The target is galectin-1-like isoform X1 from Hyperolius riggenbachi.

Target sequence: MKRWTNPKSVGNVNGVSATNLRLKLNQGLRVKGYIPKDSPGFAINVGKDSNNFALHFNPRFDQNGDTKKTILNSLQGGVWGAEEKKDVFPFKQGAETTVFFKFQGNSITVKLPSGEELSFPLPSPVDEISSVFLVGLHLKNITIE

Starting binder sequence: STRTLTFPDPDAEIPVVFRVGDEAFWLNDNGELRPVIVAGVDDDYDPRDPDELVTVYLPETGEYLEVPQRLIGLLQ

The two are predicted to dock like this:
């Protein structure tokens, strides 16, 4: 008989991961979730594994000296790339959000809840995304399309 | 093809309903989504109660678990 060790978890504020995705060129990943009322920020990381993010997508309400900034970066072999900071910030604490990521080989296009699109150039071409890691977002659904 | 993993929302107009044989993912204590097959629900199963226990089969270990449905995402 296997015991429950964390049966009271609702949403995944500390982190949610899936490591067996097979997201191919020109497919998209849609993430829908709830942003906690007191959120300092949240992240959606897509890539190969926990040391290799093609994209670290990190809207910050008040985090690391940033206020209402959308941060984009990459992680290669555990080393962060050149950080991009965007003023577009269509996110609200205590609200649901939806973010869509389209994988285009040399870049990822991010469609924000506002309908605005961002393009993030990848440090090297990517033919498959195998993992997603959510931090500080209560997952409602994930769609691959 | 489109595949969606949806976690129960007690306030949704159309609730997630788990049935024996459904492909799903269990969110374990480490925050990892693990593939499972729904193996059982009680006769009085209430799809709007986040604490309803659902029996799932975990192919990775060969174990059966009883888990609250709030920790299970339905794959459709």
């Amino acid at each position: 008989m296997k015991r429950w060790t964390n049966p009271k978890s609702v949403g995944n504020v500390n982190g949610v991961s899936a490591t067996n995705l097979r997201l191919k060129l020109n497919q998209g990943l849609r993430v829908k979730g709830y942003i906690p009322k007191d959120s300092p920020g949240f992240a959606i990381n897509v890539g190969k594994d926990s040391n290799n993010f093609a994209l670290h997508f990190n809207p910050r309400f008040d985090q690391n000296g940033d206020t209402k900034k959308t941060i984009l970066n990459s992680l290669q072999g555990g080393v962060w790339g050149a950080e991009e900071k965007k003023d577009v910030f269509p996110f609200k604490q205590g609200a649901e959000t939806t973010v869509f990521f389209k994988f285009q080989g040399n870049s990822i296009t991010v469609k924000l809840p506002s309908g605005e699109e961002l393009s993030f150039p990848l440090p090297s071409p990517v033919d498959e995304i195998s993992s997603v890691f959510l931090v500080g977002l209560h997952l409602k659904n994930i769609t691959i399309e | 093809s489109t595949r969606t993993l949806t976690f129960p929302d007690p306030d949704a107009e159309i609730p997630v309903v788990f049935r024996v044989g459904d492909e799903a993912f269990w969110l374990n204590d480490n925050g990892e989504l693990r593939p499972v097959i729904v193996a059982g629900v009680d006769d009085d199963y209430d799809p709007r109660d986040p604490d309803e226990l659902v029996t799932v089969y975990l192919p990775e270990t060969g174990e059966y678990l009883e888990v609250p449905q709030r920790l299970i995402g339905l794959l459709q």

All structures and binding effects described here are computed predictions, not measurements.

## Variant 1: Asp29→Asn

The binder's Asp29 sits in a loop and has no lasting contact with the target. Replacing it with Asn is predicted to be tolerated, with no real change. The amide finds no partner either, so the negative charge seems to matter little in this pose. The starting design remains the template, the best design so far.

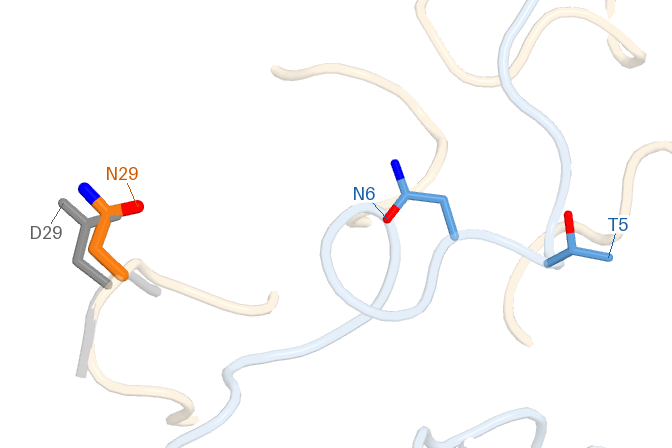
Asp29→Asn near target Thr5 and Asn6, with the old side chain in gray, the new one in orange and target residues in blue. Each close-up shows one of several predicted models, with close polar atoms joined by dashes; some don't hold up in repeat predictions, and the text doesn't count them.

## Variant 2: Glu63→Arg

Glu63, in the binder's fifth strand, also makes no steady contact. With Arg there, predicted affinity is about the same. Arg63 does not engage the target, which probably explains why even a charge reversal goes unnoticed. The template is unchanged.

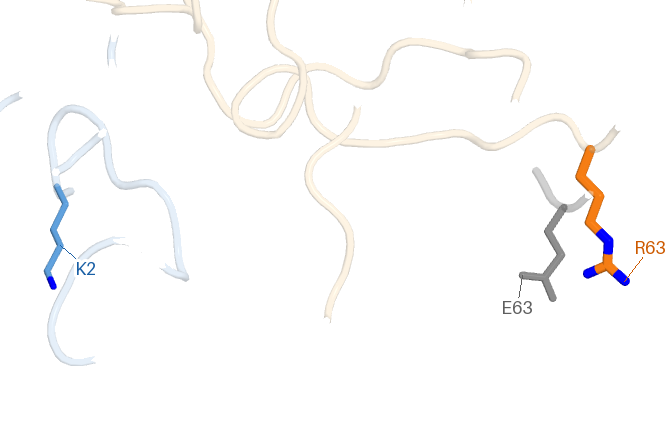
Glu63→Arg, shown with target Lys2.

## Variant 3: Leu33→Met

In the binder's third strand, Leu33 rests against target Val16 and shares a backbone hydrogen bond with target Ser17. The Met variant is a far poorer predicted binder and is dropped.

It cannot be placed reliably on the target, so there are no new contacts to read. Met is hydrophobic too, but longer, unbranched and more flexible. The compact shape of Leu may be what supports the backbone pairing here.

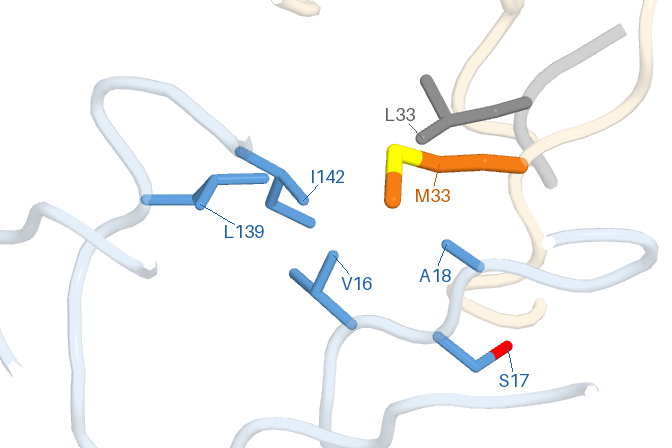
Leu33→Met among target Val16, Ser17, Ala18, Leu139 and Ile142.

## Variant 4: Thr6→Gln, Arg70→Tyr, Gly73→Ala

Thr6, in the binder's first strand, lies against target Asn141. The loop residue Arg70 only grazes target Ser9 and Val10, and Gly73, in the sixth strand, has no steady contact. Together, the substitutions are predicted to stabilize the complex, and this variant becomes the template.

Gln6 keeps the contact with Asn141 and adds hydrogen bonds to it and to the backbone of target Lys140, plausibly thanks to its longer reach. Tyr70 lies against target Trp4 and Lys8 and hydrogen-bonds to the Lys8 backbone, while Ala73 stays out of contact. Binder Phe7 also gains packing with Lys140, and binder Thr4 loses its packing with target Thr143. The gain cannot be assigned to any one substitution.

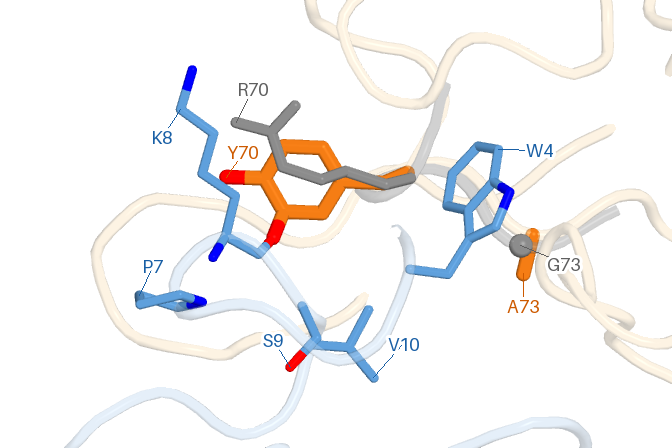
Arg70→Tyr and Gly73→Ala, with target Trp4, Pro7, Lys8, Ser9 and Val10.

## Variant 5: Pro8→Ile, Leu27→Phe, Pro47→Leu

The binder's Pro8 sits against target Trp4, which Pro47 just brushes, and both are in loops. Leu27, in the second strand, contacts target Val16. This combination is predicted to be severely damaging, so the template stays.

No trustworthy binding mode emerges. Removing two prolines could loosen the loops, or the Phe ring could crowd the surface around Val16, but this variant cannot separate those explanations.

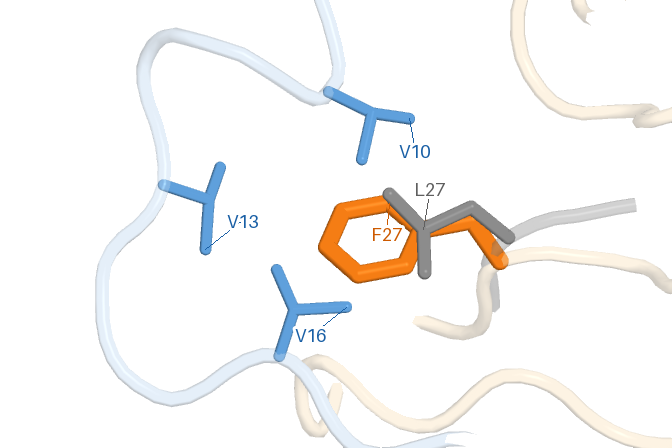
Leu27→Phe, with target Val10, Val13 and Val16.

## Variant 6: Leu5→Ile, Tyr70→Arg

Leu5, in the binder's first strand, meets target Ile142 through a backbone hydrogen bond. Tyr70 holds its contacts with target Trp4 and Lys8, and here reverts to the original Arg. The variant is predicted to bind much more tightly and takes over as the template.

Ile5 keeps the hydrogen bond and now also packs against Ile142. Arg70 merely skims target Asn6, and binder Asp49 gains a salt bridge to target Lys2. Beta-branched residues such as Ile favor strand conformations, so a firmer pairing with the target's strand is a reasonable inference, though the substitutions are not tested apart. The tyrosine's contacts are evidently dispensable.

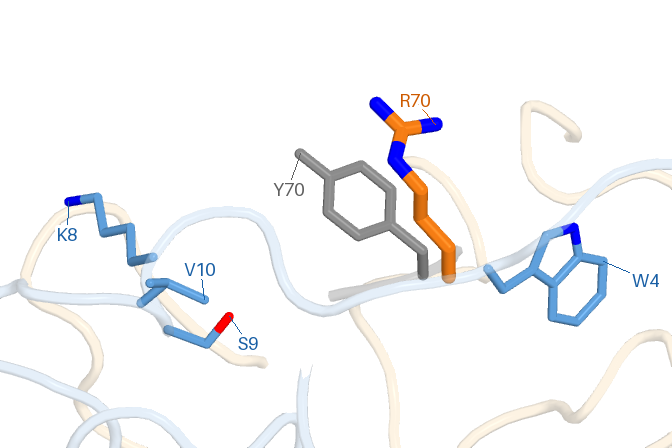
Tyr70→Arg, with target Trp4, Lys8, Ser9 and Val10.

## Variant 7: Asp49→Asn, Asp51→Ser

Both aspartates lie in a binder loop near target Lys2, with Asp49 forming the salt bridge and Asp51 making only glancing contact. Neutralizing them leaves predicted affinity essentially unchanged, and the template is kept.

Neither new residue holds on to the target, and binder Pro10 and Pro50 lose their packing with Lys2 as well. These contacts seem to be worth little, as is common for a lysine near a flexible chain end.

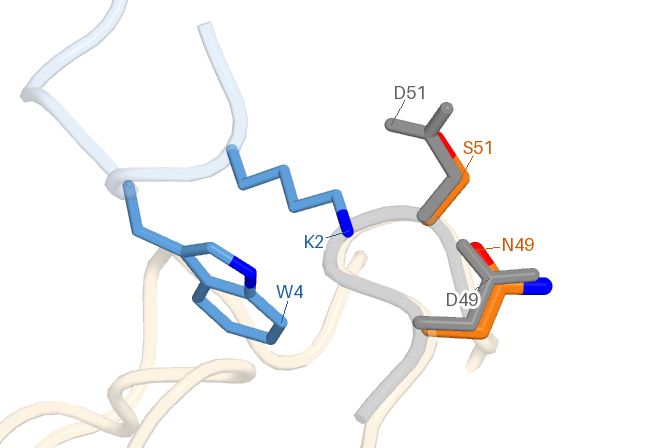
Asp49→Asn and Asp51→Ser, with target Lys2 and Trp4.

## Variant 8: Ile5→Leu, Glu32→Ile

Binder Ile5 has both side-chain and backbone contact with target Ile142, while Glu32, in the third strand, lightly touches target Ser17. The pair of substitutions is predicted to destabilize the complex greatly and is not carried forward.

Leu5 retains the hydrogen bond but loses the packing, and Ile32 is as marginal a contact as Glu was. Binder Leu27 picks up target Val10, while the contacts with target Lys2 disappear. The result fits a preference for Ile at position 5, although Ile32 may share the blame.

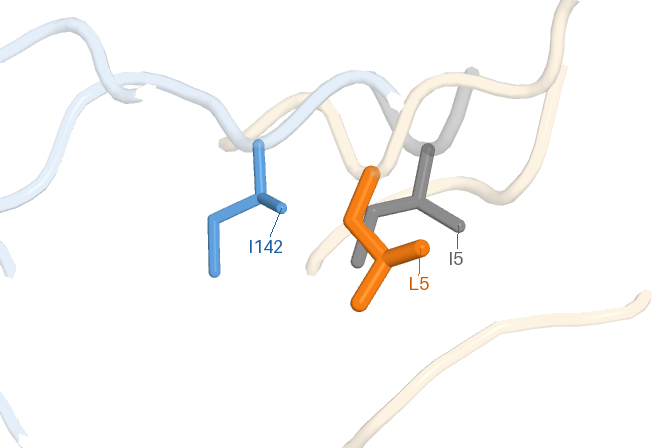
Ile5→Leu beside target Ile142.

## Variant 9: Ser1→Asp

The binder's N-terminal Ser1 brushes target Ile144 and Glu145. Asp makes neither a better nor a poorer predicted binder, so the template stands. It only grazes Ile144, as might be expected of a loose chain end. The binder's contacts with target Lys2 again vanish at no apparent cost.

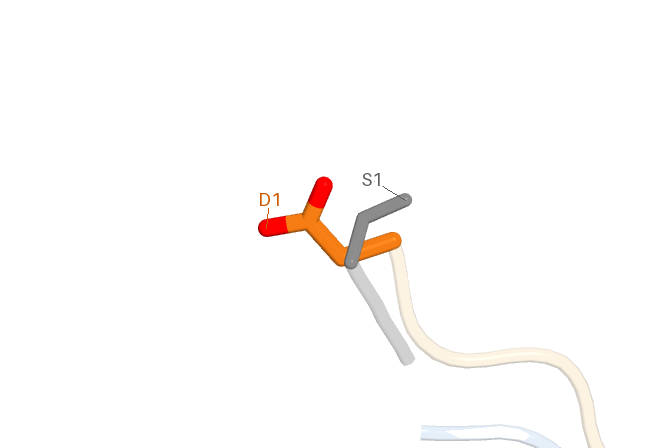
Ser1→Asp, with no target residue near enough to be drawn.

## Variant 10: Pro10→Arg

Pro10, in the loop after the binder's first strand, nestles against target Lys2, Arg3 and Trp4. With Arg in its place, predicted affinity is far lower, and the variant is discarded.

Arg10 makes no lasting contact, and the binder shifts. Its Trp26 and Val67 reach target Trp4, but Pro8 loses that residue, Ile5 no longer packs against target Ile142, and Asp9 loses its salt bridge to target Lys140. The small, rigid proline probably shapes this loop, and a positive charge is likely unwelcome beside Lys2 and Arg3.

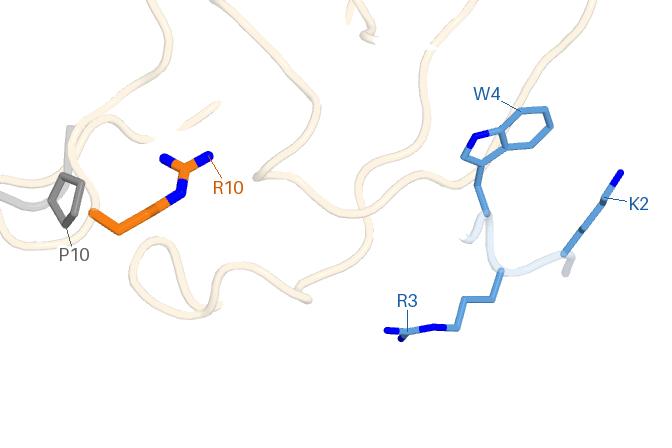
Pro10→Arg, with target Lys2, Arg3 and Trp4.

## Variant 11: Tyr57→Phe

Tyr57 lies in the binder's fourth strand without steady target contact. Removing its hydroxyl is predicted to be neutral, and the template does not change. Phe57 likewise stays clear of the target. Binder Leu33 gains contact with target Ala18, while Asp9 lets go of target Lys140 and Pro10 of target Lys2, suggesting that the Asp9 salt bridge is not essential.

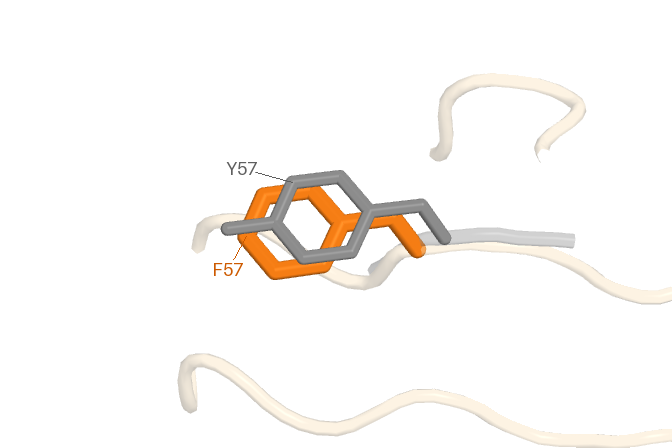
Tyr57→Phe, with no target residue close enough to appear.

## Variant 12: Ser1→Gln, Phe7→Gln, Pro10→Trp

Binder Ser1 skims the target's C-terminus, and Pro10 lies against target Lys2, Arg3 and Trp4. Phe7, just past the first strand, contacts target Leu139 and Lys140 and pairs with the Lys140 backbone. This variant is predicted to bind more weakly and is set aside.

Gln1 stays peripheral and Trp10 finds no partner. Gln7 keeps its hold on Lys140 but exchanges Leu139 for target Val10 and Gly11. The binder moves, gaining contacts through Leu27 and a salt bridge from Asp29 to target Lys8, but losing packing at Ile5, Gln6 and Pro8. Loss of the aromatic ring may contribute. So may loss of the proline, since both replacements at position 10 leave the target and accompany a shifted pose.

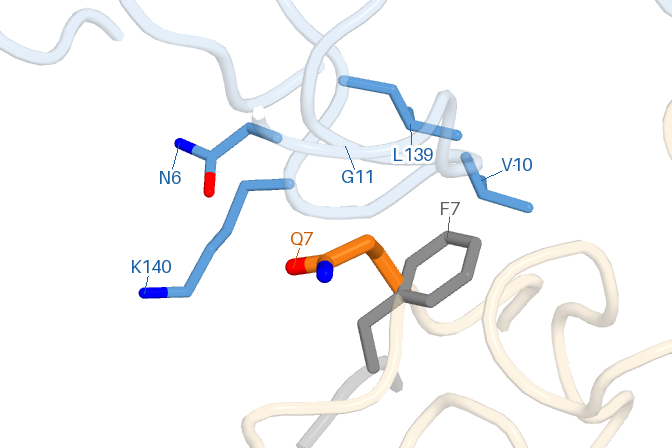
Phe7→Gln, with target Asn6, Val10, Gly11, Leu139 and Lys140.

## Variant 13: Glu32→Ser, Arg48→Asn

The binder's Glu32 and its loop residue Arg48 make only slight contact, with target Ser17 and Trp4 respectively. Changing both gives a poorer predicted binder, leaving the template in place.

Ser32 still grazes Ser17, Asn48 gains a backbone hydrogen bond with Trp4, and binder Pro10 loses target Lys2. These contacts do not explain the decline. Both variants that replace Glu32 fare worse, but each carries another substitution.

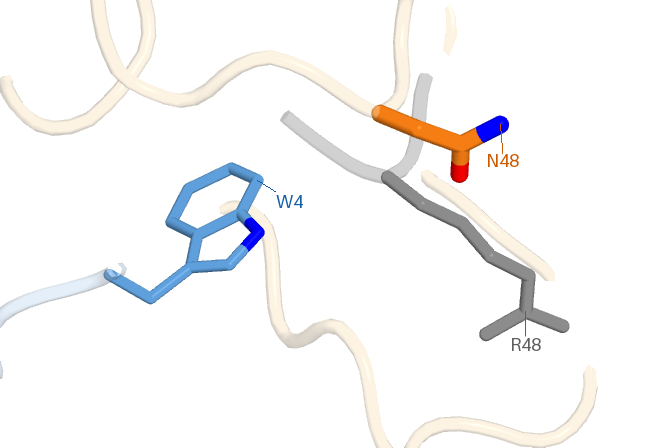
Arg48→Asn beside target Trp4.

## Variant 14: Ser1→Val, Leu33→Ala, Pro50→Tyr

Binder Ser1 is at the fringe of the interface, Leu33 contacts target Val16 and Ser17, and the loop residue Pro50 rests on target Lys2 and Trp4. The three substitutions are predicted to be highly damaging, and none is kept.

The model gives no dependable arrangement of the complex. Ala33 is the natural suspect, because it removes most of a hydrophobic side chain at a position where Met alone has a similar effect. The other two substitutions cannot be cleared, however.

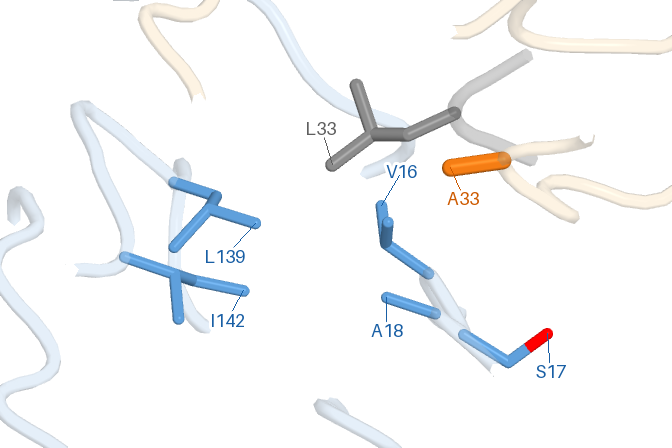
Leu33→Ala among target Val16, Ser17, Ala18, Leu139 and Ile142.

## Variant 15: Leu27→Ile

In the template, the binder's Leu27 lies against target Asn6 and Val16. Its isomer Ile is predicted to be advantageous, and this variant becomes the template.

Ile27 itself only brushes target Trp4, but the pose shifts and binder Phe7 gains packing with target Val16, Asn141 and Ile142. In exchange, Ile5 loses its side-chain contact with Ile142, and Gln6 its contacts with Asn141. The benefit appears to be indirect: moving the branch point may leave room for the Phe7 ring to settle against Val16.

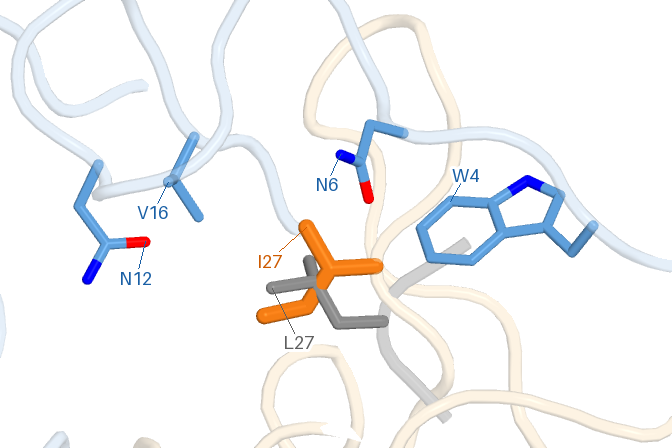
Leu27→Ile, with target Trp4, Asn6, Asn12 and Val16.

## Variant 16: Pro8→Val

In this pose, the binder's Pro8 makes only light contact with target Leu139. Predicted affinity is lower with Val, so the template is retained.

Val8 grazes target Trp4, and the binder shifts again. Ile5 and Gln6 recover their earlier contacts, but Phe7 loses target Val16 and Asn141, and binder Thr4 also loses Asn141. Proline probably restrains the backbone so that the neighboring Phe7 stays seated, which would also fit the result of the variant containing Ile8.

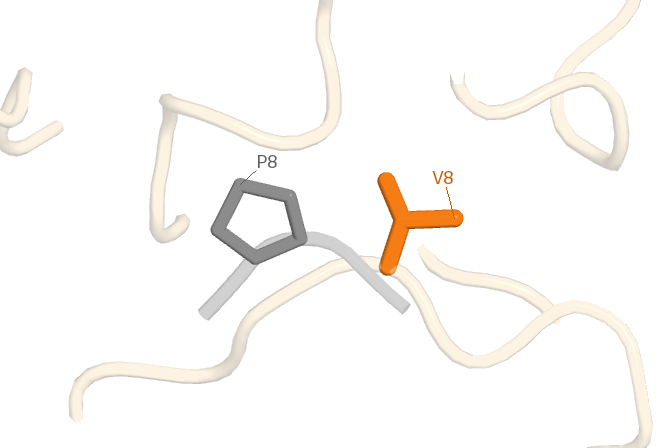
Pro8→Val, with no target residue within drawing range.

## What the target wants

The best design overall is variant 15, a far better predicted binder than the start, with a confidently modelled interface. It carries Leu5→Ile, Thr6→Gln, Leu27→Ile and Gly73→Ala.

Final binder sequence: STRTIQFPDPDAEIPVVFRVGDEAFWINDNGELRPVIVAGVDDDYDPRDPDELVTVYLPETGEYLEVPQRLIALLQ

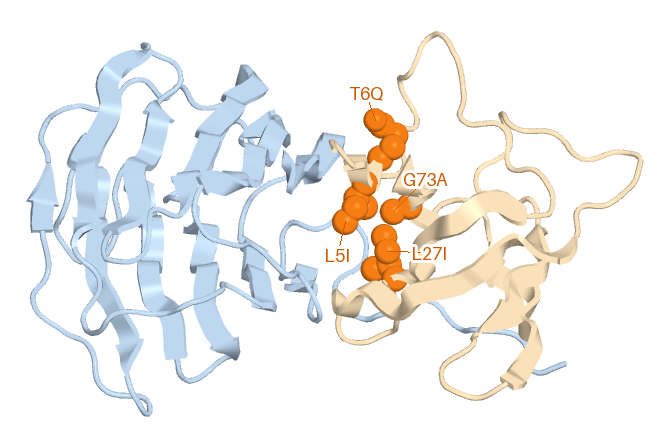
The final complex, with the target in pale blue, the binder in pale orange and the side chains that differ from the start as orange spheres.

The predictions favor a binder that pairs backbone to backbone with two target strands. Binder Arg3, Ile5 and Phe7 bond to target Ile144, Ile142 and Lys140, while binder Gly31 and Leu33 bond to target Ser17. Polar side chains suit binder positions 4 and 6, where Thr hydrogen-bonds to target Thr143 and Gln to the Lys140 backbone.

Among the binder's hydrophobic residues, shape seems decisive. The predictions favor Ile at 27, probably Ile at 5, and Leu at 33, next to target Ala18. The Phe7 ring spans target Val16 and Leu139 through Ile142. Target Trp4 offers a further anchor, contacted by binder Trp26, Val67 and Leu71 and hydrogen-bonded by Asp29.

The changes to avoid, on these predictions, are replacing the binder's Leu33, Pro8 or Pro10, and more tentatively Phe7 or Glu32. Binder positions 1, 49, 51, 57 and 63 accept the single or paired substitutions made there in otherwise unchanged templates, and a salt bridge to target Lys2 appears to add little.